# Tuning a helical minibinder against a Parcubacteria S11 peptidase

Target sequence: MILTAGFFVYLGWIFIFSQNEKIRQVSLFGPSGQAEKTAKITEKENEETFGSENIKLEAKAAYVFDVLKNQPLFELNPDVQLPLASVTKIMTALVATENLPSYILVTIPQEAILQEGDDGFLSGEQWPIADLVDAMLVSSSNDAAFSLAFEYDKNFNGNFVSLMNQRAQDLQLVQTYFLNPTGLDFSKNTAGAYGSAKDIANLLLYILKNRFSLMEATRFDEIEINQRKFKNTDYLVNDLAGFMAGKTGYSDLAGGNLAIVLDKGYGHPIIIVVLGSNFEGRFRDAKNLYEAVIARKIDL

Starting binder sequence: IQILQQILIPLAYRLEKVDVADARASSDDDDDDDDDDDDRARRQKIKKILIAQLDIVTEIIQALQDAQQ

Predicted starting complex, target first:
């Protein structure tokens, strides 16, 4: 019963989430308003929000979510719609794997090779969906994202972007919509996708609970598929202990985006989303937020 | 604002179809298709119109979001 052992571990995770809701702790920061200000990134309790007062972020929006406690730890503009850039590819991966038969090979179309950001794919190559998704998420390949959507649109007579938007609606990502499968800007004024930091965290939460194998490759600095190497665009993979999964994004309209999942220890996932930073600032912002989460835990 | 976002999605879809048609027409190996200059010019005109429509709707959405602060 080896496969059923894996199923039991998954159900144990769901059960742990239920128990955390029952053991909600009330944290009273007594009459000391100053202590509450100095603990700006602690758990959200008693309706107080720890904004950016003691943590300077370069990002326009950020969201930190404690998966076991099922509550946010930090919010900055959590519902503001911002350009997603390649963070879009998280939804592309989910929709592709849900709507394409897992046994098919995706052919790289000639149209994908003419897209921006040549990733070394050749027209006519055939890739299993899972491998192409791994390449897409680790290296942020636009050709891979386009190829997955093109396969659905052409060979299943469909509309992949319509599926992306239906899936956002199904997941109640009410501040999030997609215009293409890559997140590439259409112009200097229109991004390929828009969404909120909270919505992207909720998308990651769904994947963590229901589809985590989808993003497992993103924890590695580099992966190799068919003797080809794909370098992870996420520098934090080697810098942050407990790194589980992530996706970077960058464009002129978006600035620097980052969505990551980290285990802060003993099976305790934390989701961090940063939107509208700059190229290196997305990594600084996420690192600063995570270090603040860890320091709070150590102080207990 | 959601109604305006719903207008963006079909505009983006139409633009993608034009870009796919352009990608096939500009291929170095489409040698027996003369895809005449009138067809290329028409696709470029349509593309410019679609981008302008996307940008106008995007600007309206952003202005409405800014007004809600």
């Amino acid at each position: 019963m080896i496969l059923t052992a894996g199923f039991f571990v998954y159900l144990g995770w769901i059960f742990i989430f239920s128990q955390n809701e029952k053991i909600r702790q009330v944290s009273l920061f007594g009459p000391s308003g100053q202590a509450e200000k100095t603990a700006k990134i602690t758990e959200k309790e008693n309706e107080e929000t720890f904004g950016s007062e003691n943590i300077k972020l370069e990002a326009k929006a950020a969201y930190v979510f404690d998966v076991l406690k099922n509550q946010p730890l930090f919010e900055l503009n959590p519902d503001v719609q911002l350009p997603l850039a390649s963070v879009t590819k998280i939804m592309t991966a989910l929709v592709a794997t849900e709507n394409l038969p897992s046994y098919i090979l995706v052919t790289i179309p000639q149209e994908a090779i003419l897209q921006e950001g040549d990733d070394g794919f050749l027209s006519g190559e055939q890739w299993p969906i899972a491998d192409l998704v791994d390449a897409m998420l680790v290296s942020s390949s636009n050709d891979a994202a386009f190829s997955l959507a093109f396969e659905y649109d052409k060979n299943f007579n469909g509309n992949f972007v319509s599926l992306m938007n239906q899936r956002a609606q199904d997941l109640q990502l009410v501040q999030t919509y997609f215009l293409n499968p890559t997140g590439l800007d259409f112009s200097k004024n229109t991004a390929g996708a828009y969404g909120s930091a909270k919505d992207i965290a909720n998308l990651l939460l769904y994947i963590l609970k229901n589809r985590f194998s989808l993003m497992e490759a993103t924890r590695f600095d580099e992966i190799e598929i068919n003797q080809r190497k794909f370098k992870n665009t996420d520098y934090l993979v080697n810098d942050l202990a407990g790194f589980m999964a992530g996706k970077t994004g960058y464009s002129d309209l978006a600035g620097g985006n980052l969505a990551i999942v980290l285990d802060k220890g003993y099976g305790h996932p934390i989701i961090i989303v940063v939107l509208g930073s700059n190229f290196e600032g997305r990594f600084r912002d996420a690192k600063n937020l995570y270090e603040a989460v860890i320091a709070r835990k150590i102080d207990l | 604002i959601q109604i305006l976002q719903q207008i963006l999605i079909p505009l983006a879809y139409r633009l993608e179809k034009v870009d796919v048609a352009d990608a096939r027409a500009s291929s170095d190996d489409d040698d027996d298709d003369d895809d005449d200059d009138d067809d290329r010019a028409r696709r470029q005109k349509i593309k410019k119109i679609l981008i302008a429509q996307l940008d106008i709707v995007t600007e309206i959405i952003q202005a409405l979001q800014d007004a809600q602060q």

The target was a peptidase S11 D-alanyl-D-alanine carboxypeptidase A N-terminal domain-containing protein from the Parcubacteria group, and the binder had 69 residues. All structures and binding effects described here, however plausible, were computed and not measured.

The site centred on target loop residues. From the binder's first helix, Gln5, Leu8, Ile9, Ala12 and Leu15 lay along a patch formed by the target's Tyr177, Leu179 and Phe186. From the second helix, Leu54, Asp55 and Thr58 met a stretch between target Phe186 and Thr190. At one edge, binder Gln5 and Gln65 hydrogen-bonded to target Gln81, and at another, binder Arg24 formed a salt bridge with target Glu111.

Each candidate carried two substitutions in the binder and was compared with the running best, initially the starting design.

## Val20 to Arg and Asp55 to Ser

Val20, in the first helix, only grazed target Glu111. Asp55, in the second, hydrogen-bonded to target Ser187 and Thr190 and rested against Asn189. With Arg and Ser in their places, binding would probably be severely compromised, and the starting design was kept.

The binder shifted. Arg20 lay against target Glu111, Phe146 and Phe150 and formed a salt bridge with Asp153, while Ser55 made only a hydrogen bond to Asn189. Losing the aspartate's hold on the loop may have outweighed the new salt bridge, although the arginine could also have displaced the binder.

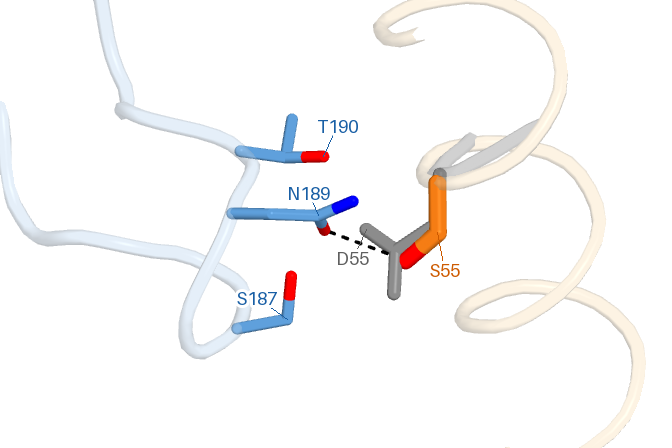
Asp55 to Ser near target Ser187, Asn189 and Thr190, with the old binder overlaid on the new pose (old side chain gray, new orange, target blue). The close-ups each come from a single predicted structure, whose polar contacts are dashed; the description keeps to bonds found in a majority of the models.

## Ala12 to Trp and Asp55 to Tyr

Ala12 sat against target Leu179 and Phe186, and Asp55 held the neighbouring loop. When these became Trp and Tyr, predicted binding got much worse, and the pair was discarded.

The candidate had no reliable bound structure from which to read contacts. Plausibly the tryptophan was too large for a space that suited a methyl group, and the tyrosine could not reproduce the carboxylate's hydrogen bonds.

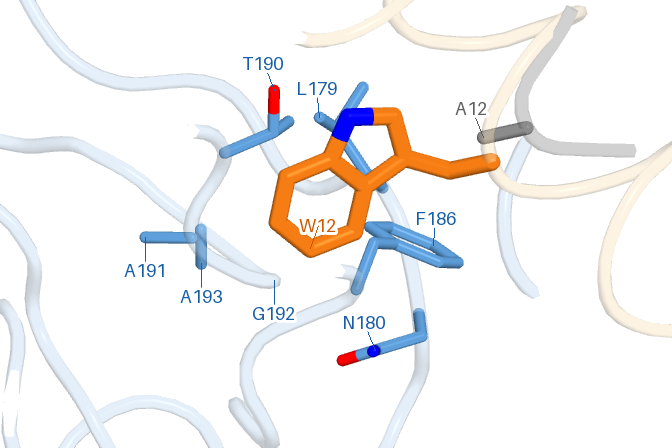
Ala12 to Trp, overlaid on the earlier pose, near target Leu179, Asn180, Phe186 and Thr190.

## Leu8 to Gln and Lys17 to Gln

Leu8 rested on target Tyr177 and Leu179, while Lys17, farther along the first helix, had no lasting contact. After both became Gln, the modelled interface was plausibly more stable, and this candidate became the running best.

Gln8 kept both packing partners and added a hydrogen bond to Tyr177. Glutamine can lay its methylene groups on a nonpolar surface while its amide reaches a polar group, which probably suited this spot. Gln17 remained out of contact, but a contribution from it could not be excluded. A like-charge approach between binder Arg24 and target Lys154 also disappeared.

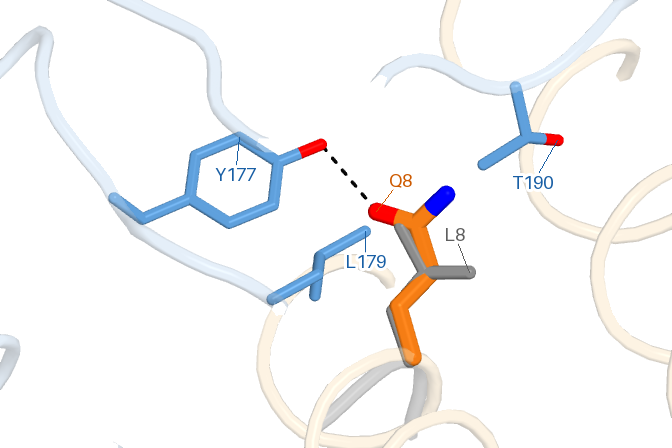
Leu8 to Gln near target Tyr177, Leu179 and Thr190, with the old binder overlaid on the new pose.

## Pro10 to Glu and Gln53 to Leu

Neither Pro10 in the first helix nor Gln53 in the second touched the target consistently. With Glu and Leu there, binding would probably be improved, and both substitutions joined Gln8 and Gln17 in the running best.

The new residues made no steady contacts either. Elsewhere, binder Ile9 gained packing on target Tyr177, Ala23 lost touch with Leu114, Asp55 lost a hydrogen bond to Asn189, and Arg24 again approached Lys154. These mixed changes did not explain the gain. Proline lacks the amide hydrogen that a helix needs, and leucine favors helices, so either substitution may have steadied the binder's fold.

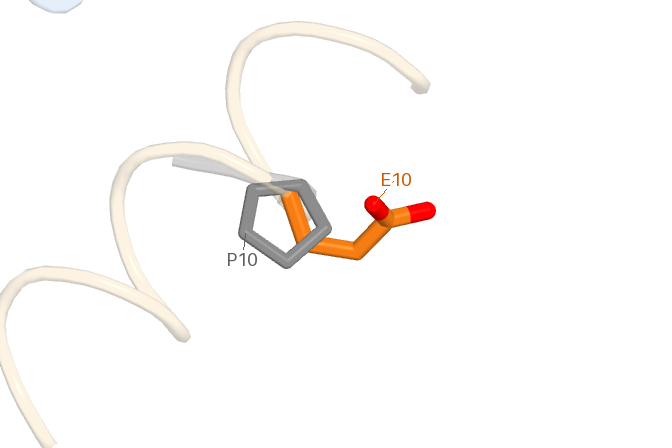
Pro10 to Glu, with no target residue near enough to be drawn.

## Gln8 to Trp and Ile9 to Met

Gln8 and Ile9 both lay on target Tyr177 and Leu179, with Gln8 also hydrogen-bonded to the tyrosine. When Trp and Met replaced them, computed binding fell sharply, and neither was kept.

The binder moved, placing Trp8 against target Leu179 and Tyr194, and Met9 against Asn165 and Tyr177. The hydrogen bond from position 8 vanished, and binder Gln5 traded its bond to Gln81 for one to Tyr177. The altered side chains probably pushed the helix out of its preferred seat.

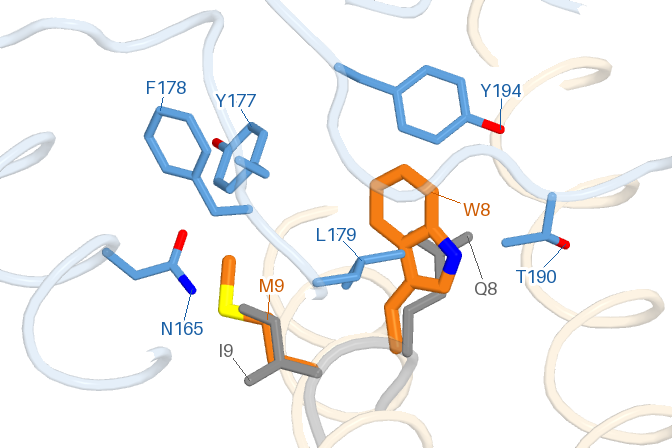
Gln8 to Trp and Ile9 to Met near target Asn165, Tyr177, Leu179 and Tyr194.

## Ala12 to Pro and Tyr13 to Trp

Ala12 touched target Leu179 and Phe186, and its neighbour Tyr13 leaned on target Asn159. After the change to Pro and Trp, the predicted interface was far less stable, so the running best stood.

Pro12 kept the alanine's partners, and Trp13 reached Gly158 as well as Asn159, so the contacts gave no explanation. Proline may have strained the helix at the heart of the interface, although the tryptophan's share remained unknown.

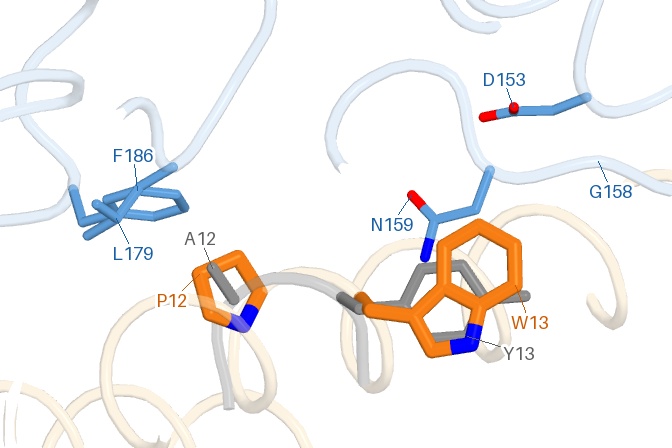
Ala12 to Pro and Tyr13 to Trp near target Gly158, Asn159, Leu179 and Phe186.

## Val20 to Ile and Gln65 to Arg

In the running best, Val20 rested on target Phe150, and Gln65, late in the second helix, hydrogen-bonded to target Gln81. With Ile and Arg substituted, binding would probably be little changed, and the pair was not adopted.

Ile20 still met Phe150, while Arg65 kept the hydrogen bond and also lay against Gln81. Each replacement apparently did the same job as its predecessor, one as a branched hydrocarbon and the other as a long polar side chain.

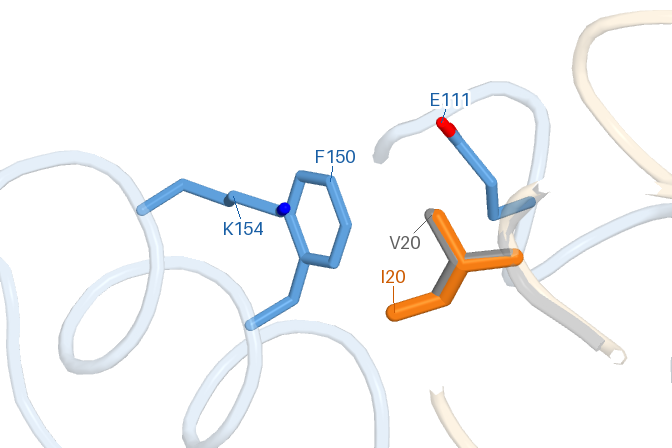
Val20 to Ile near target Glu111, Phe150 and Lys154, with the old binder overlaid on the new pose.

## Gln8 to Arg and Leu54 to Phe

Gln8 engaged target Tyr177 and Leu179, while Leu54, in the second helix, fitted against target Phe186 and Thr190. With Arg and Phe at these positions, predicted binding got far worse, and the candidate was dropped.

No dependable pose emerged. Arginine would have brought length and charge to a largely nonpolar patch, and a rigid phenyl ring may have crowded the leucine's space. Either could have been responsible.

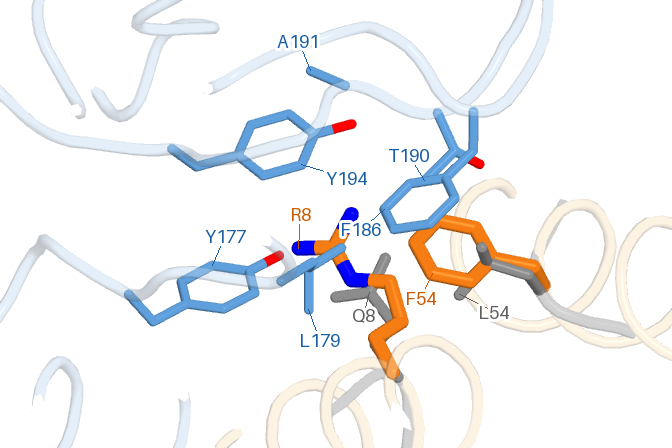
Gln8 to Arg and Leu54 to Phe, overlaid on the earlier pose, near target Tyr177, Leu179, Phe186 and Thr190.

## Ala12 to Leu and Tyr13 to Trp

Ala12 faced target Leu179 and Phe186, and Tyr13 met Asn159. The modelled interface after their replacement by Leu and Trp was much less stable, leaving the running best unchanged.

The binder's placement was too uncertain to assign contacts. Leucine suits both helices and hydrophobic neighbours, so its size was the likelier difficulty. However, Trp13 had also accompanied Pro12 and could have contributed to both declines.

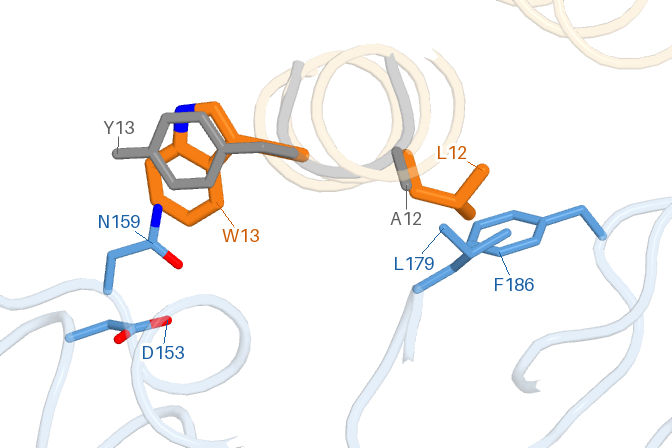
Ala12 to Leu and Tyr13 to Trp, overlaid on the earlier pose, near target Asn159, Leu179 and Phe186.

## Arg24 to His and Ser27 to Phe

Arg24 paired with target Glu111 but lay near the similarly charged Lys154. Ser27, in the binder's loop, just brushed target Gln110. If these were changed to His and Phe, binding would probably stay about the same, and the running best was retained.

In a shifted pose, His24 only skimmed Glu111, and Phe27 settled against Gln110. The salt bridge was gone, but so were the like-charge pairings of position 24 with Lys154 and of binder Glu16 with target Asp153. Gains and losses may have cancelled, or this edge may have mattered little.

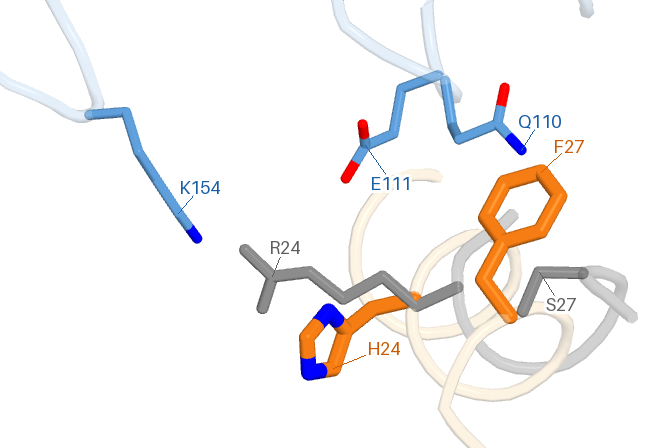
Arg24 to His and Ser27 to Phe near target Gln110, Glu111 and Lys154.

## Leu15 to Tyr and Ala23 to Leu

In the first helix, Leu15 touched target Phe186 and Ala23 touched Glu111. When they became Tyr and Leu, predicted binding stayed roughly where it was, and neither was carried forward.

Tyr15 remained on Phe186, whereas Leu23 found no regular partner. The binder shifted, bringing its Ile51 onto Phe186 and moving Arg24 away from Lys154. Position 15 apparently had room for a ring, and the contact from position 23 seemed dispensable.

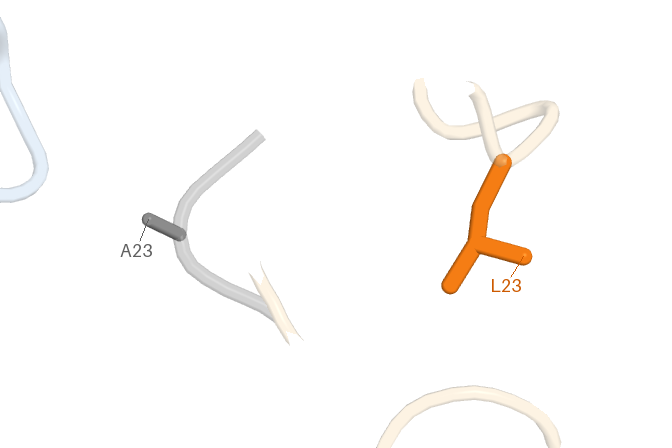
Ala23 to Leu, with the old binder overlaid on the new pose and no target residue near enough to be drawn.

## Gln8 to Tyr and Ile9 to His

Gln8 and Ile9 together covered target Tyr177 and Leu179. After substitution by Tyr and His, the computed interface was far less stable, and the pair was set aside.

No trustworthy pose was found. Like Trp and Arg, Tyr was larger than the Leu and Gln that position 8 had accommodated, which suggested limited space. Histidine may also have covered the patch less well than the nonpolar isoleucine.

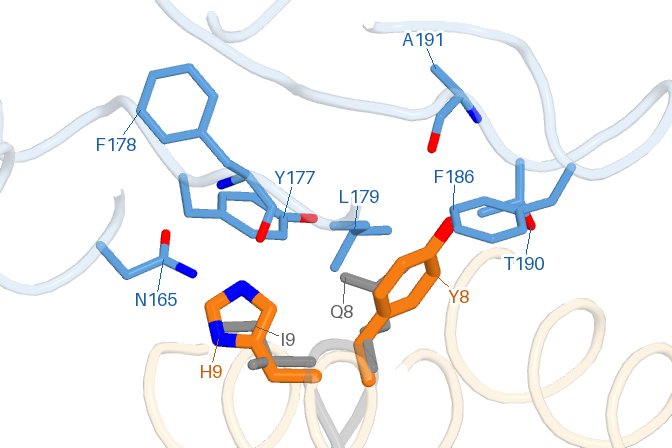
Gln8 to Tyr and Ile9 to His, overlaid on the earlier pose, near target Asn165, Tyr177 and Leu179.

## Ala12 to Trp and Leu54 to Trp

Ala12 and Leu54 converged on target Phe186 from different helices, also touching Leu179 and Thr190, respectively. With Trp at both, binding would probably be badly compromised, so the running best stayed.

The candidate could not be placed on the target with any certainty. Two indole rings around the same phenylalanine probably left the helices no room to approach.

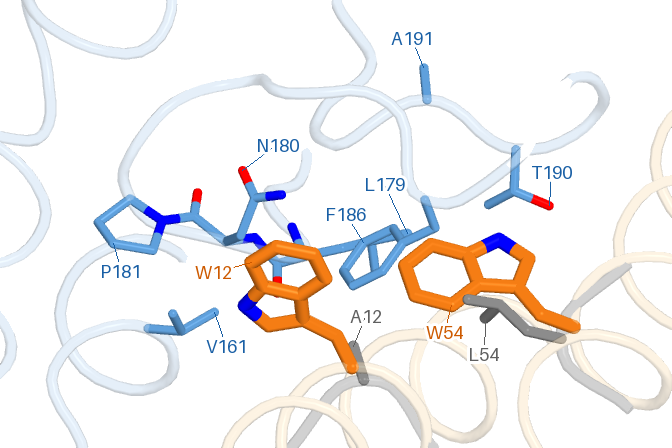
Ala12 to Trp and Leu54 to Trp, overlaid on the earlier pose, near target Leu179, Phe186 and Thr190.

## Ala12 to Tyr and Glu16 to Gln

Ala12 lay against target Leu179 and Phe186, while Glu16, one turn later, sat near the negative charge of target Asp153. With Tyr and Gln in their places, predicted binding got much worse, and neither was kept.

Tyr12 contacted Leu179, Phe186 and Asn180, hydrogen-bonding to the last. Gln16 removed the like-charge pairing and grazed target Phe146, and binder Ile51 reached Phe186. These changes looked favorable, but the binder had shifted, suggesting that the ring fitted only by unseating the helix.

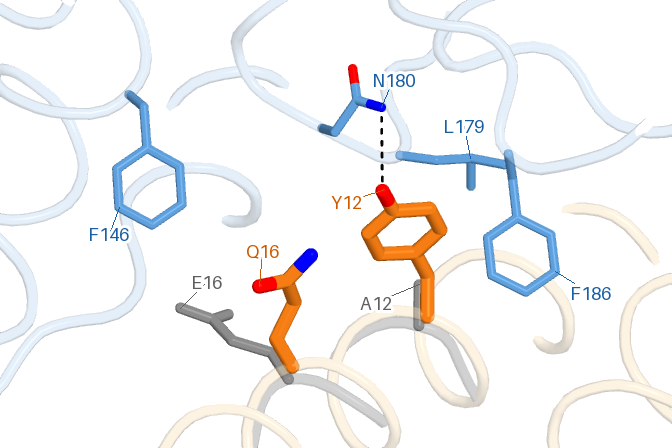
Ala12 to Tyr and Glu16 to Gln near target Phe146, Leu179, Asn180 and Phe186, with the old binder overlaid on the new pose.

## The resulting design

The best design combined Leu8 to Gln, Pro10 to Glu, Lys17 to Gln and Gln53 to Leu. It was predicted to bind far better than the start, with a confidently modelled interface.

Final binder sequence: IQILQQIQIELAYRLEQVDVADARASSDDDDDDDDDDDDRARRQKIKKILIALLDIVTEIIQALQDAQQ

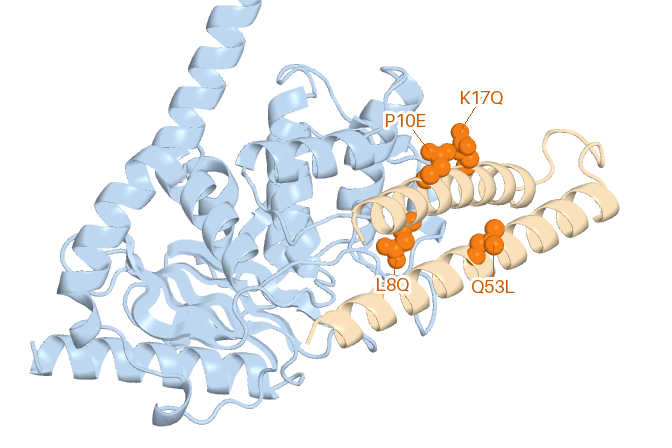
The final complex, with the target pale blue, the binder pale orange and the substituted side chains as orange spheres.

## What the target wanted from a binder

Because substitutions came in pairs, preferences at single positions remained inferences. The predictions favored a close fit over target Tyr177, Leu179 and Phe186, with a hydrogen-bonding Gln at binder position 8, a branched nonpolar Ile at 9, a small Ala at 12 and an aliphatic Leu at 54. They also favored retaining Asp55 for its hydrogen bonds to target Ser187 and Thr190. Binder Thr58 on Thr190 and Gln5 on Gln81 completed this network but were never varied. Away from the target, the predictions favored the helix-friendly pair Glu10 and Leu53.

Binder positions 15, 23, 24, 27 and 65 accepted the changes tried without predicted gain, as did a conservative Ile at 20. The predictions argued against larger side chains at 8, 12 and 54 and against proline within the first helix, and gave no support to Trp13 or Arg20. Extra contacts brought no predicted benefit when they came with disruption of the central fit.